The target was a DUF4412 domain-containing protein from a Poribacteria bacterium.

Target sequence: MTLTILATFLILNISLTGQMPDTISLRFERKIIAENSTEIVKGISYYKAPQKLHIEVQHPLKQIMVIENNITTIYYPIEKKAFRIKSKGPVQMPFIQSILSAMKDDYGLSDIGYTLTRSEKKGNTLYTYWDPPKEYKKQMGRFIIGIENGLISYSEALDPKGKTVVKSIYKKHMELNGKFFPLEIQSEIIEGSKKTNEYIIYSDVKFNISLPQEVINFSIPNSVPIKEIEW

Starting minibinder sequence: MFIYLEIIVKKVLTSVLDDLIDENDDDSEFIKSLIRELTDILAFNFLSDFFKAIGDSDDDDSKSSKLFKKFLPDYSKRFKKFIKKILK

A model of the two together, with the target as the first chain:
């Protein structure tokens, strides 16, 4: 089985103040290349602040996923199967979370206890080195952010022994309200001798728009049984 | 921020499903998609629960390592039962 690990920006569920958009609409394409597999996932994502996400996956199969509060609904229109999972804890909002985090000055690192310990300029890139909280040094490694012309261009996540786990390159930045965030993210994920490449492209990114009526009024057809499960 | 731990947790969660995946000859894209989504959701949920438990204890670093070693196997067993129930 090949599970692809998305690890470009993991700044999760951080509350943001009034600079943030009320809605976001975007198209996404994620290409995941591992030793023996290539997976492509394409779709459209809709976000409504503060915590509603509606994802329509269009490839490789049709899937609608709605995350609101601690309830995740996953609907497969062609297979006519639906699942609703209620969890006790927060749920990650895929694709959108990286955009929300990029709008923060420190990319959310300070919020989870990382501290800036070193900066160094190499060529046109300023590298900033971030250490995890002392109490987590055995579980978390250093994080490195490279900034070029005021824009994040590079990041690297290390394990506690200082070995690289993920390298990411950030390209094609878009501006909103004086903040920049990347539309292309290229990552290499390293697990021992195994390497996985992940390419994420966002397009048609729109902020503060009216969401489509079918997104606002989404419901699963009455003819489709919903399997409701508490975690 | 929890990139290293997230990779470890997802790897462990997926490993307990190897038998279930092998038993599904249909290899349907829908089953693979569903398992991926649930793994992603619950790996994050595990990390949230784990860090809350550490924050409540306020003890030194050695306690967090022992807690992780105990917490993850129990969570993985719960995860496998959960997936079996969904696929039933």
């Amino acid at each position: 089985m090949t599970l692809t690990i998305l690890a470009t920006f993991l700044i999760l569920n951080i509350s943001l103040t009034g600079q943030m958009p009320d809605t976001i609409s975007l198209r996404f394409e994620r290409k995941i290349i591992a030793e023996n597999s290539t997976e492509i996932v394409k779709g459209i994502s809709y976000y409504k602040a503060p915590q509603k996400l509606h994802i329509e996956v269009q490839h490789p199969l049709k899937q609608i996923m709605v995350i609101e509060n601690n309830i995740t609904t996953i609907y497969y229109p062609i297979e006519k199967k639906a699942f609703r999972i209620k969890s006790k804890g927060p749920v990650q909002m895929p694709f959108i979370q990286s955009i929300l985090s990029a709008m923060k000055d420190d990319y959310g690192l300070s919020d989870i206890g990382y501290t800036l310990t070193r900066s160094e300029k190499k060529g046109n890139t300023l590298y900033t080195y971030w250490d995890p909280p002392k109490e987590y040094k055995k579980q978390m490694g250093r994080f490195i952010i490279g900034i070029e012309n005021g824009l994040i261009s590079y990041s690297e996540a290390l394990d506690p022994k200082g070995k690289t786990v993920v390298k990411s390159i950030y390209k094609k930045h878009m501006e909103l309200n004086g903040k920049f965030f990347p539309l292309e993210i290229q990552s290499e994920i390293i697990e021992g001798s195994k390497k996985t490449n992940e390419y994420i492209i966002y397009s048609d990114v729109k902020f503060n728009i009216s969401l489509p009526q079918e997104v606002i009024n989404f419901s699963i057809p009455n003819s489709v049984p919903i399997k409701e499960i508490e975690w | 921020m929890f990139i290293y731990l997230e990779i470890i947790v997802k790897k462990v969660l997926t490993s307990v499903l190897d038998d279930l995946i092998d038993e599904n000859d249909d290899d349907s894209e829908f089953i693979k998609s569903l398992i991926r989504e649930l793994t992603d959701i619950l790996a994050f949920n595990f990390l949230s629960d784990f860090f809350k438990a550490i924050g409540d204890s306020d003890d030194d670093d050695s306690k967090s390592s022992k807690l992780f070693k105990k917490f993850l196997p129990d969570y993985s067993k719960r995860f496998k039962k959960f997936i079996k129930k969904i696929l039933k």

All structures and binding effects described here are model predictions, and experiments might show something different.

In round 1, the binder mutations Tyr4→Met + Leu38→Pro + Phe82→Asn gave a large predicted loss of affinity. The complex could not be modelled reliably, so only the old contacts were informative. Tyr4, in helix 1, had rested on the target's Asp159 and Pro160, while Leu38 in helix 2 and Phe82 in helix 3 had both met the target's Ile85. Proline probably disrupted helix 2, and asparagine was a poor match for a hydrophobic surface. The starting design remained the baseline.

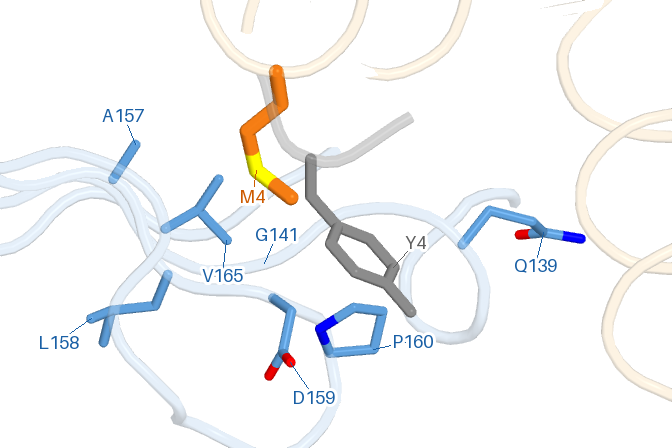
Tyr4→Met near the target's Asp159, Pro160 and Val165, with the old side chain gray, the new one orange and target residues blue. Only one of the repeated predictions is pictured each time, with dashes for its possible hydrogen bonds; only those that persist from model to model count as bonds in the text.

With Leu38→Arg + Phe51→Trp + Asp61→Tyr in round 2, the binder's modelled hold on the target loosened greatly. Again no dependable binding arrangement emerged. Phe51 had lain against the target's Tyr136 and Met140, and Asp61 had only grazed its Gln139. Replacing Leu38 with a charged residue beside the target's Ile85 was a plausible cause, although the other two mutations added bulk and could not be excluded.

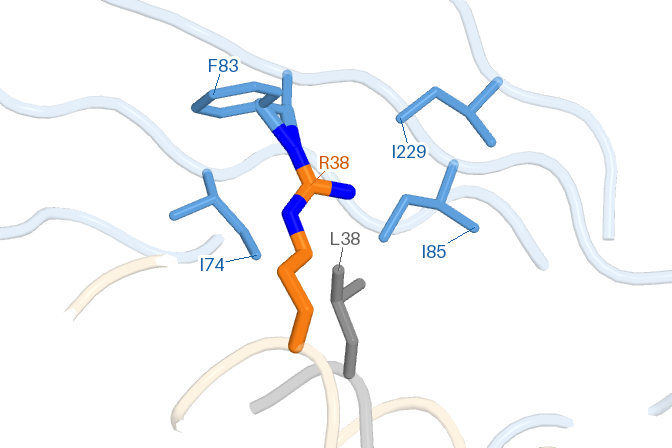
Leu38→Arg among the target's Ile74, Phe83, Ile85 and Ile229.

In round 3, Glu37→Thr + Ser64→Ala + Phe82→Leu outperformed the baseline in predicted binding. Thr37 in helix 2 kept the glutamate's hydrogen bond to the target's Gln63 and its packing on Met65, and also reached Ile74. A small, uncharged side chain with both a hydroxyl and a methyl group seemed suited to this partly polar surface. Ala64 gave up a hydrogen bond to the target's Gln139, while Leu82 left the target's Ile85 but stayed on Ile229 and Trp231. The binder also moved, so no single mutation could be credited. All three were carried into the new baseline.

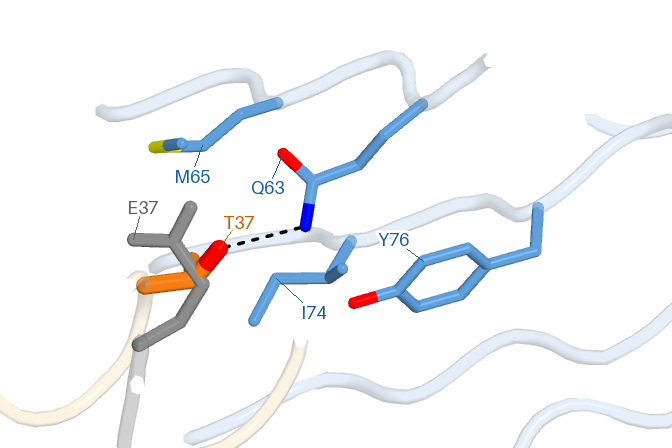
Glu37→Thr beside the target's Gln63, Met65, Ile74 and Tyr76.

Predicted binding after Ile41→Leu + Ser48→Tyr + Leu82→Asn, in round 4, was worse than that of the baseline. Leu41 stayed on the target's Met65, Val91 and Pro94 but lost Ile67 and a backbone hydrogen bond with Gln92. Tyr48 added the target's Gly89 to the serine's contact with Pro90. Asn82 still met the target's Ile229 and Trp231, though burying an amide against them was probably less favorable than burying leucine.

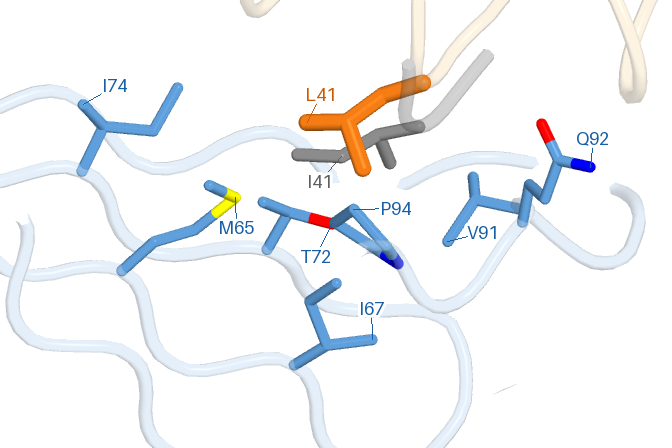
Ile41→Leu among the target's Met65, Ile67, Val91, Gln92 and Pro94.

For Met1→Ser + Phe2→Ser + Asp61→Glu in round 5, the predicted outcome was a loss of affinity. Met1, in the binder's opening loop, had packed against the target's Tyr107, Leu109 and Phe143, whereas serine merely brushed Ile112. Residue 2 moved from the target's Glu198 to Met140, and Glu61 reached its Lys138. The small, polar serines probably left hydrophobic surface uncovered.

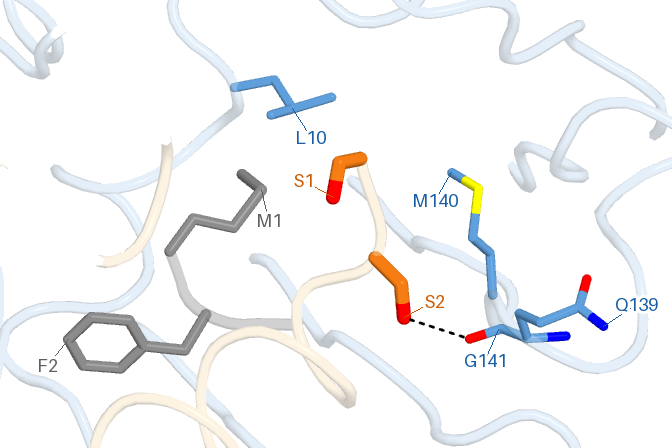
Met1→Ser + Phe2→Ser near the target's Gln139, Met140 and Gly141, with the old binder superimposed on the new pose.

With Leu5→Lys + Lys11→Arg + Asp40→Asn in round 6, the computed grip on the target weakened. In helix 1, Lys5 settled against the target's Gln139, which leucine had scarcely reached, and Arg11 preserved the salt bridge to its Glu191. The clearest change lay in helix 2, where neutral Asn40 lost the aspartate's salt bridge to the target's Arg30 and its packing on Pro94. This suggested that a negative charge was useful there.

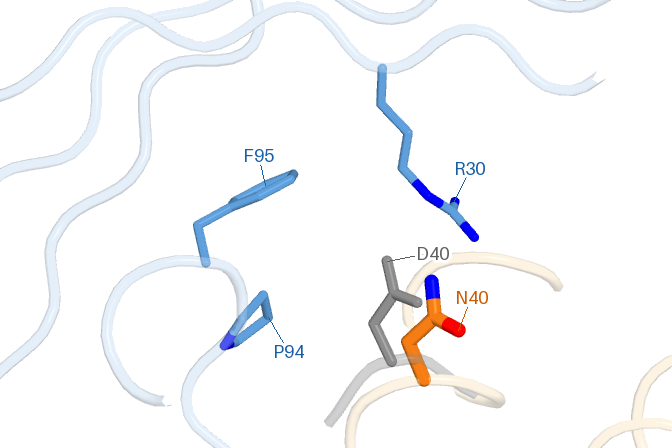
Asp40→Asn beside the target's Arg30, Pro94 and Phe95.

In round 7, Glu29→Ile + Asn45→Glu + Tyr75→Phe underperformed the baseline in the prediction. Residue 29 remained at the fringe, near the target's Leu61. Asn45 had hydrogen-bonded to the target's Trp231 and Gly89 backbone, whereas glutamate bonded to the Lys88 backbone instead. Phe75 kept its packing on the target's Trp231 but lacked the hydroxyl needed to bond with it. Losing these polar links may have mattered, although the binder also shifted.

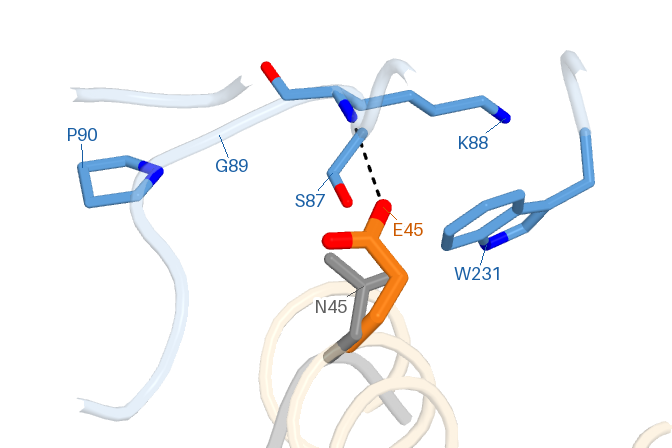
Asn45→Glu near the target's Lys88, Gly89, Pro90 and Trp231.

Binding after Tyr4→Ser + Phe79→Val + Leu82→Ile, in round 8, was predicted to be far worse than that of the baseline. Serine could not reproduce the tyrosine's packing on the target's Asp159, Pro160 and Val165. In helix 3, Val79 lost the phenylalanine's contact with the target's Trp231, and Ile82 kept that tryptophan but lost Ile229. The binder moved, and its Lys11 no longer paired with the target's Glu191. Thinner packing in two separate regions probably contributed to the large drop.

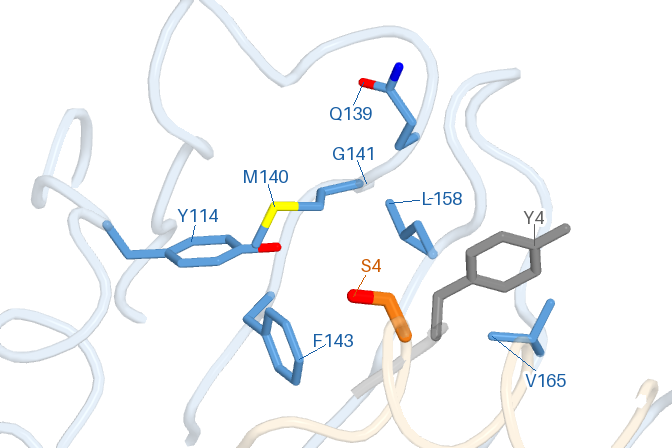
Tyr4→Ser near the target's Tyr114, Gly141, Leu158 and Val165.

Round 9 tested Leu34→Met + Asn45→Leu + Phe50→Gln, and the predicted outcome was a large loss of affinity. Met34 retained a backbone hydrogen bond to the target's Tyr76 and added contact with Phe83. Leu45 packed on the target's Ser87 and Trp231 but could not make the asparagine's hydrogen bonds, while Gln50 lost the phenylalanine's contact with the target's Gln139. These losses, together with a shift of the binder, appeared to outweigh the added packing.

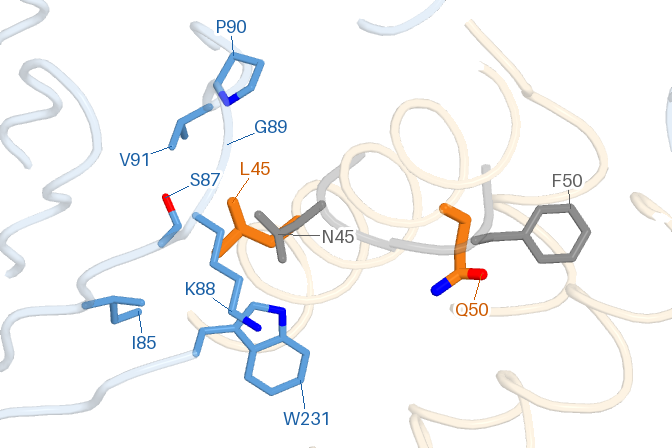
Asn45→Leu + Phe50→Gln, shown with the target's Ser87, Gly89, Pro90 and Trp231.

With Phe2→Arg + Arg36→Phe + Phe44→Asn in round 10, the binder's predicted hold was essentially unchanged. Arg2 turned packing against the target's Glu198 into a salt bridge. Phe36 removed a positive charge from beside the target's Arg30 and exchanged its Val41 for Ile5, while Asn44 moved from the target's Gln92 to Ile11. The binder shifted, and its Lys11 lost the salt bridge to the target's Glu191, so gains and losses may have cancelled. The baseline was retained.

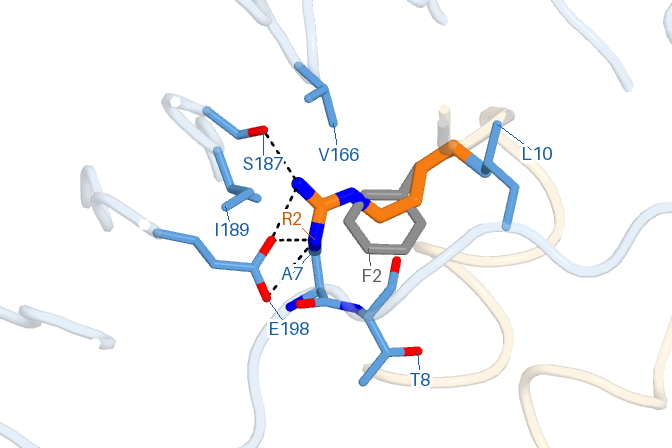
Phe2→Arg near the target's Ala7, Val166, Ile189 and Glu198.

In round 11, Phe2→Trp + Leu5→Phe + Ser48→Ala fell short of the baseline in predicted affinity. Phe2 had rested on the target's Glu198, Leu5 had skimmed its Gln139 and Met140, and Ser48 had met its Pro90. None of the replacements made a lasting contact, and the binder's Asp-facing Tyr4 also slipped off the target's Pro160. The larger rings apparently found no surface that could accommodate them.

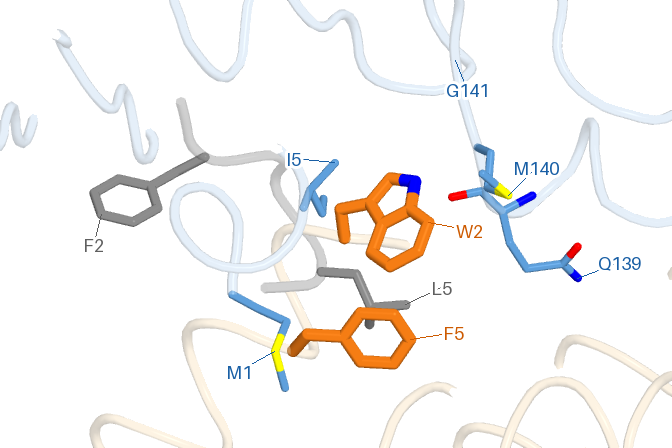
Phe2→Trp + Leu5→Phe with the target's Met1, Ile5, Gln139 and Met140, the old binder being superimposed on the new pose.

Predicted binding after Ser33→Phe + Ile41→Leu + Ser65→Asp, in round 12, was better than that of the baseline. Phe33 in helix 2 gave up the serine's hydrogen bond to the target's Tyr76 and spread across its Val41, Val57, Pro60, Leu61 and Gln63, a largely hydrophobic patch well suited to an aromatic ring. Leu41 kept only the target's Val91 and Pro94, and Asp65 maintained the hydrogen bond to its Gln139. The ring was the likeliest source of the gain, but it was not tested alone and the binder shifted. Ile41→Leu had also appeared in the weaker design of round 4, which showed how little a grouped outcome said about one member. All three mutations entered the baseline.

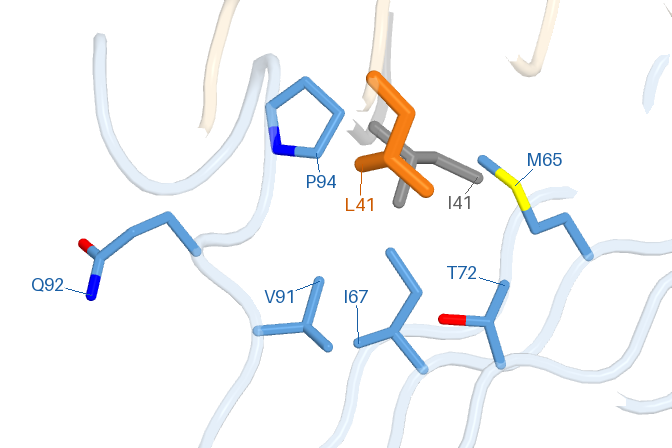
Ile41→Leu with the target's Met65, Ile67, Val91 and Pro94.

For Ile7→Leu + Asp40→Glu + Phe44→Leu in round 13, the prediction was no appreciable change in affinity. Leu7 stayed on the target's Val166 and traded Glu191 for Val165 and Ile189. Leu44 kept the target's Gln92 and Pro94 but not Met93 or Gln97. Glu40 preserved the salt bridge to the target's Arg30, consistent with charge mattering more than length at this position. The mutations were not adopted.

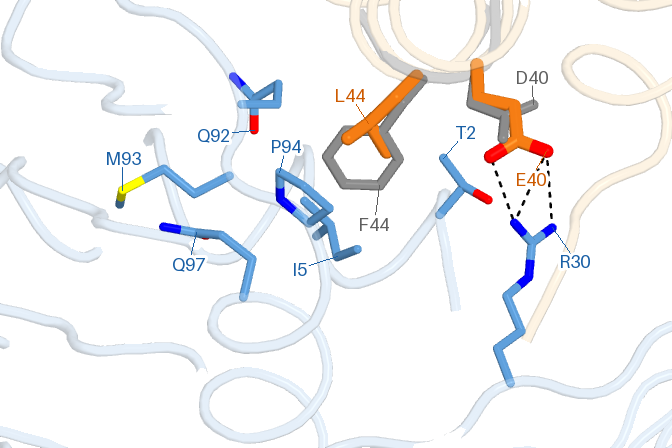
Phe44→Leu + Asp40→Glu near the target's Arg30, Gln92, Met93, Pro94 and Gln97.

With Arg36→Lys + Phe44→Leu + Phe51→Leu in round 14, the modelled hold stayed much the same. Lys36 kept the salt bridge that arginine now made with the target's Glu39, Leu44 again covered less surface than phenylalanine, and Leu51 remained on the target's Tyr136. Preserving charge or hydrophobic character seemed sufficient here, and the baseline stood.

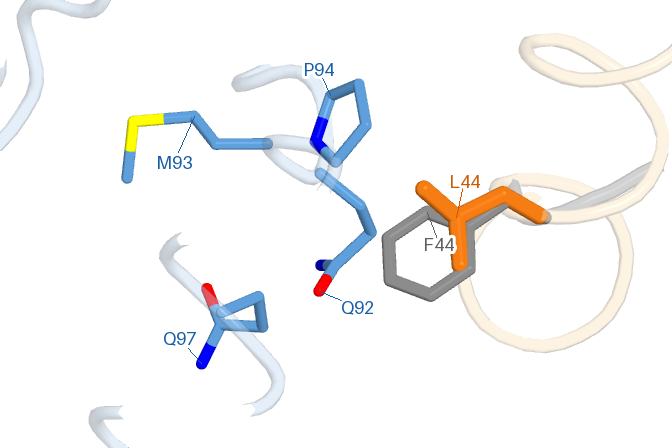
Phe44→Leu beside the target's Gln92, Met93, Pro94 and Gln97.

In round 15, Leu47→Ile + Phe50→Ile + Lys85→Trp underperformed the baseline in computed binding. Leu47 had packed on the target's Ile112 and Met140, and Phe50 on its Tyr136, but neither isoleucine stayed in contact. Hydrophobicity alone was apparently not enough without the right shape and reach. Trp85 kept the backbone hydrogen bond to the target's Lys227 but left Ile229 for Lys227 and Glu228. The binder also shifted, separating its Asp40 from the target's Arg30.

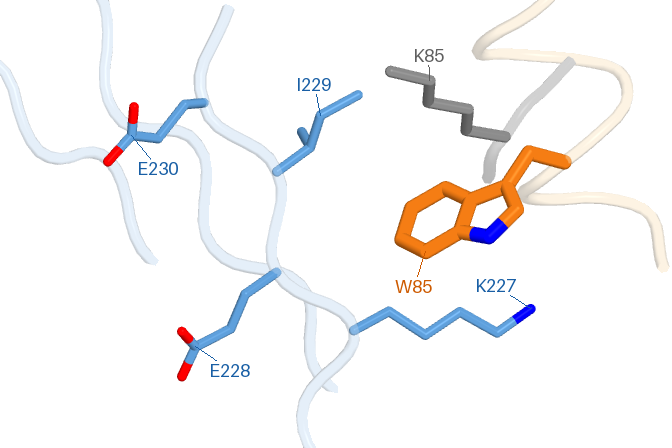
Lys85→Trp beside the target's Lys227, Glu228, Ile229 and Glu230.

Binding after Tyr4→His + Leu82→Val + Ile86→Leu, in round 16, was predicted to be much worse than that of the baseline. His4 kept the tyrosine's partners. Val82 lost the target's Ile85, which Leu82 had reached in this baseline, and Leu86 remained on the target's Phe83 and Ile229 but lost the backbone hydrogen bond to Lys227. The binder's Leu47 and Phe50 also lost packing. These modest changes did not fully explain so large a drop.

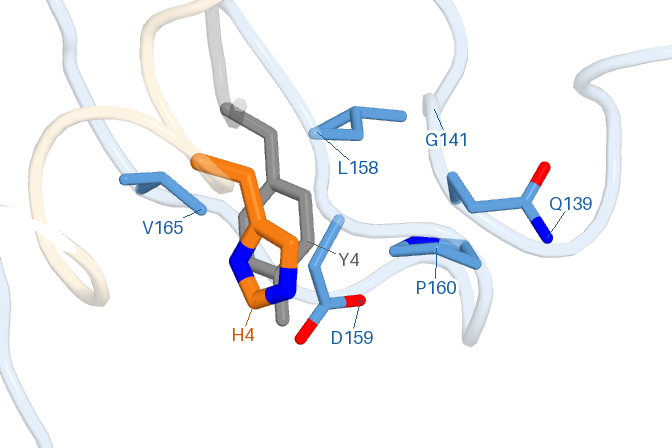
Tyr4→His beside the target's Asp159, Pro160 and Val165.

For Asn45→Tyr + Ala64→Tyr + Lys85→Ala in round 17, the predicted outcome was a loss of affinity. Tyr64 and Ala85 kept their predecessors' contacts. Asn45 had been hydrogen-bonded to the target's Gln92 backbone, and tyrosine replaced this link with packing on Val91. As in rounds 7 and 9, the result was consistent with a compact amide fitting best beside this target loop.

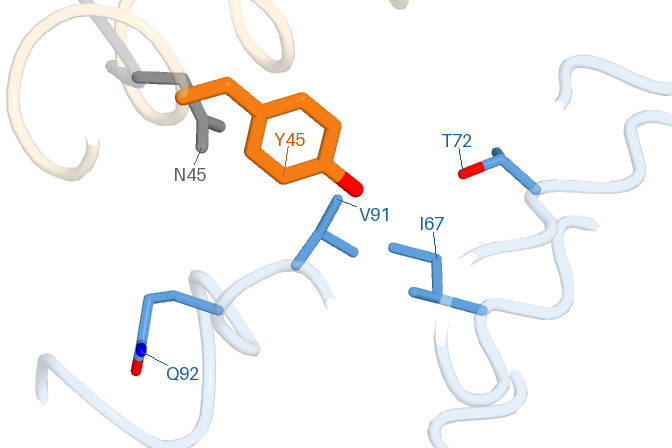
Asn45→Tyr near the target's Ile67, Thr72, Val91 and Gln92.

The best design overall was that of round 12, which carried Ser33→Phe + Glu37→Thr + Ile41→Leu + Ser64→Ala + Ser65→Asp + Phe82→Leu. It was predicted to bind far better than the starting design, with a confidently modelled interface.

Final binder sequence: MFIYLEIIVKKVLTSVLDDLIDENDDDSEFIKFLIRTLTDLLAFNFLSDFFKAIGDSDDDDSKADKLFKKFLPDYSKRFKKLIKKILK

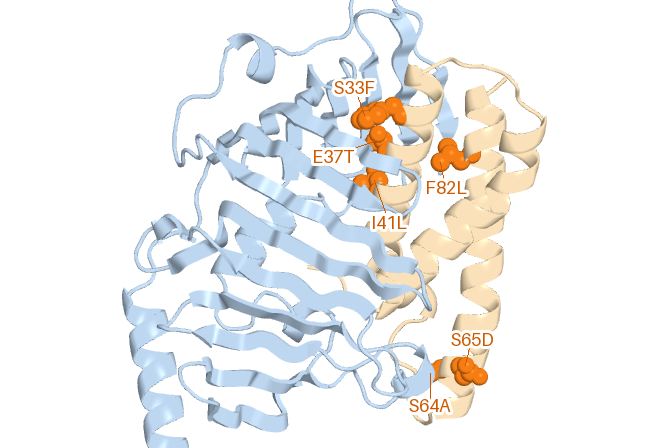
The final complex, with the target pale blue, the binder pale orange and the side chains that differ from the start as orange spheres.

Because mutations always came in groups, the preferences at individual positions remained inferences. Along binder helix 2, the predictions favored hydrophobic packing on the target's strands and adjoining loops: an aromatic ring at 33 over the target's Val57 and Leu61, the unmutated Phe30 on its Tyr76 and Phe83, and leucine at 38 against its Ile74 and Ile85. The favored polar residues were threonine at 37 for the target's Gln63, an acid at 40 for its Arg30, and asparagine at 45 for its Gln92 backbone. In helix 3, the models favored Tyr75, Phe79 and Leu82 around the target's Trp231, with Ile86 against its Phe83 and Ile229. Elsewhere they favored keeping the binder's Met1, Tyr4, Leu47 and Phe50, although Tyr4 was never changed without residue 82. Binder positions 36 and 44 were comparatively tolerant. The predictions argued against proline or charge at 38, a neutral residue at 40, replacement of Asn45, polar or β-branched residues at 82, and small polar side chains in place of the hydrophobic ones at the binder's N-terminus.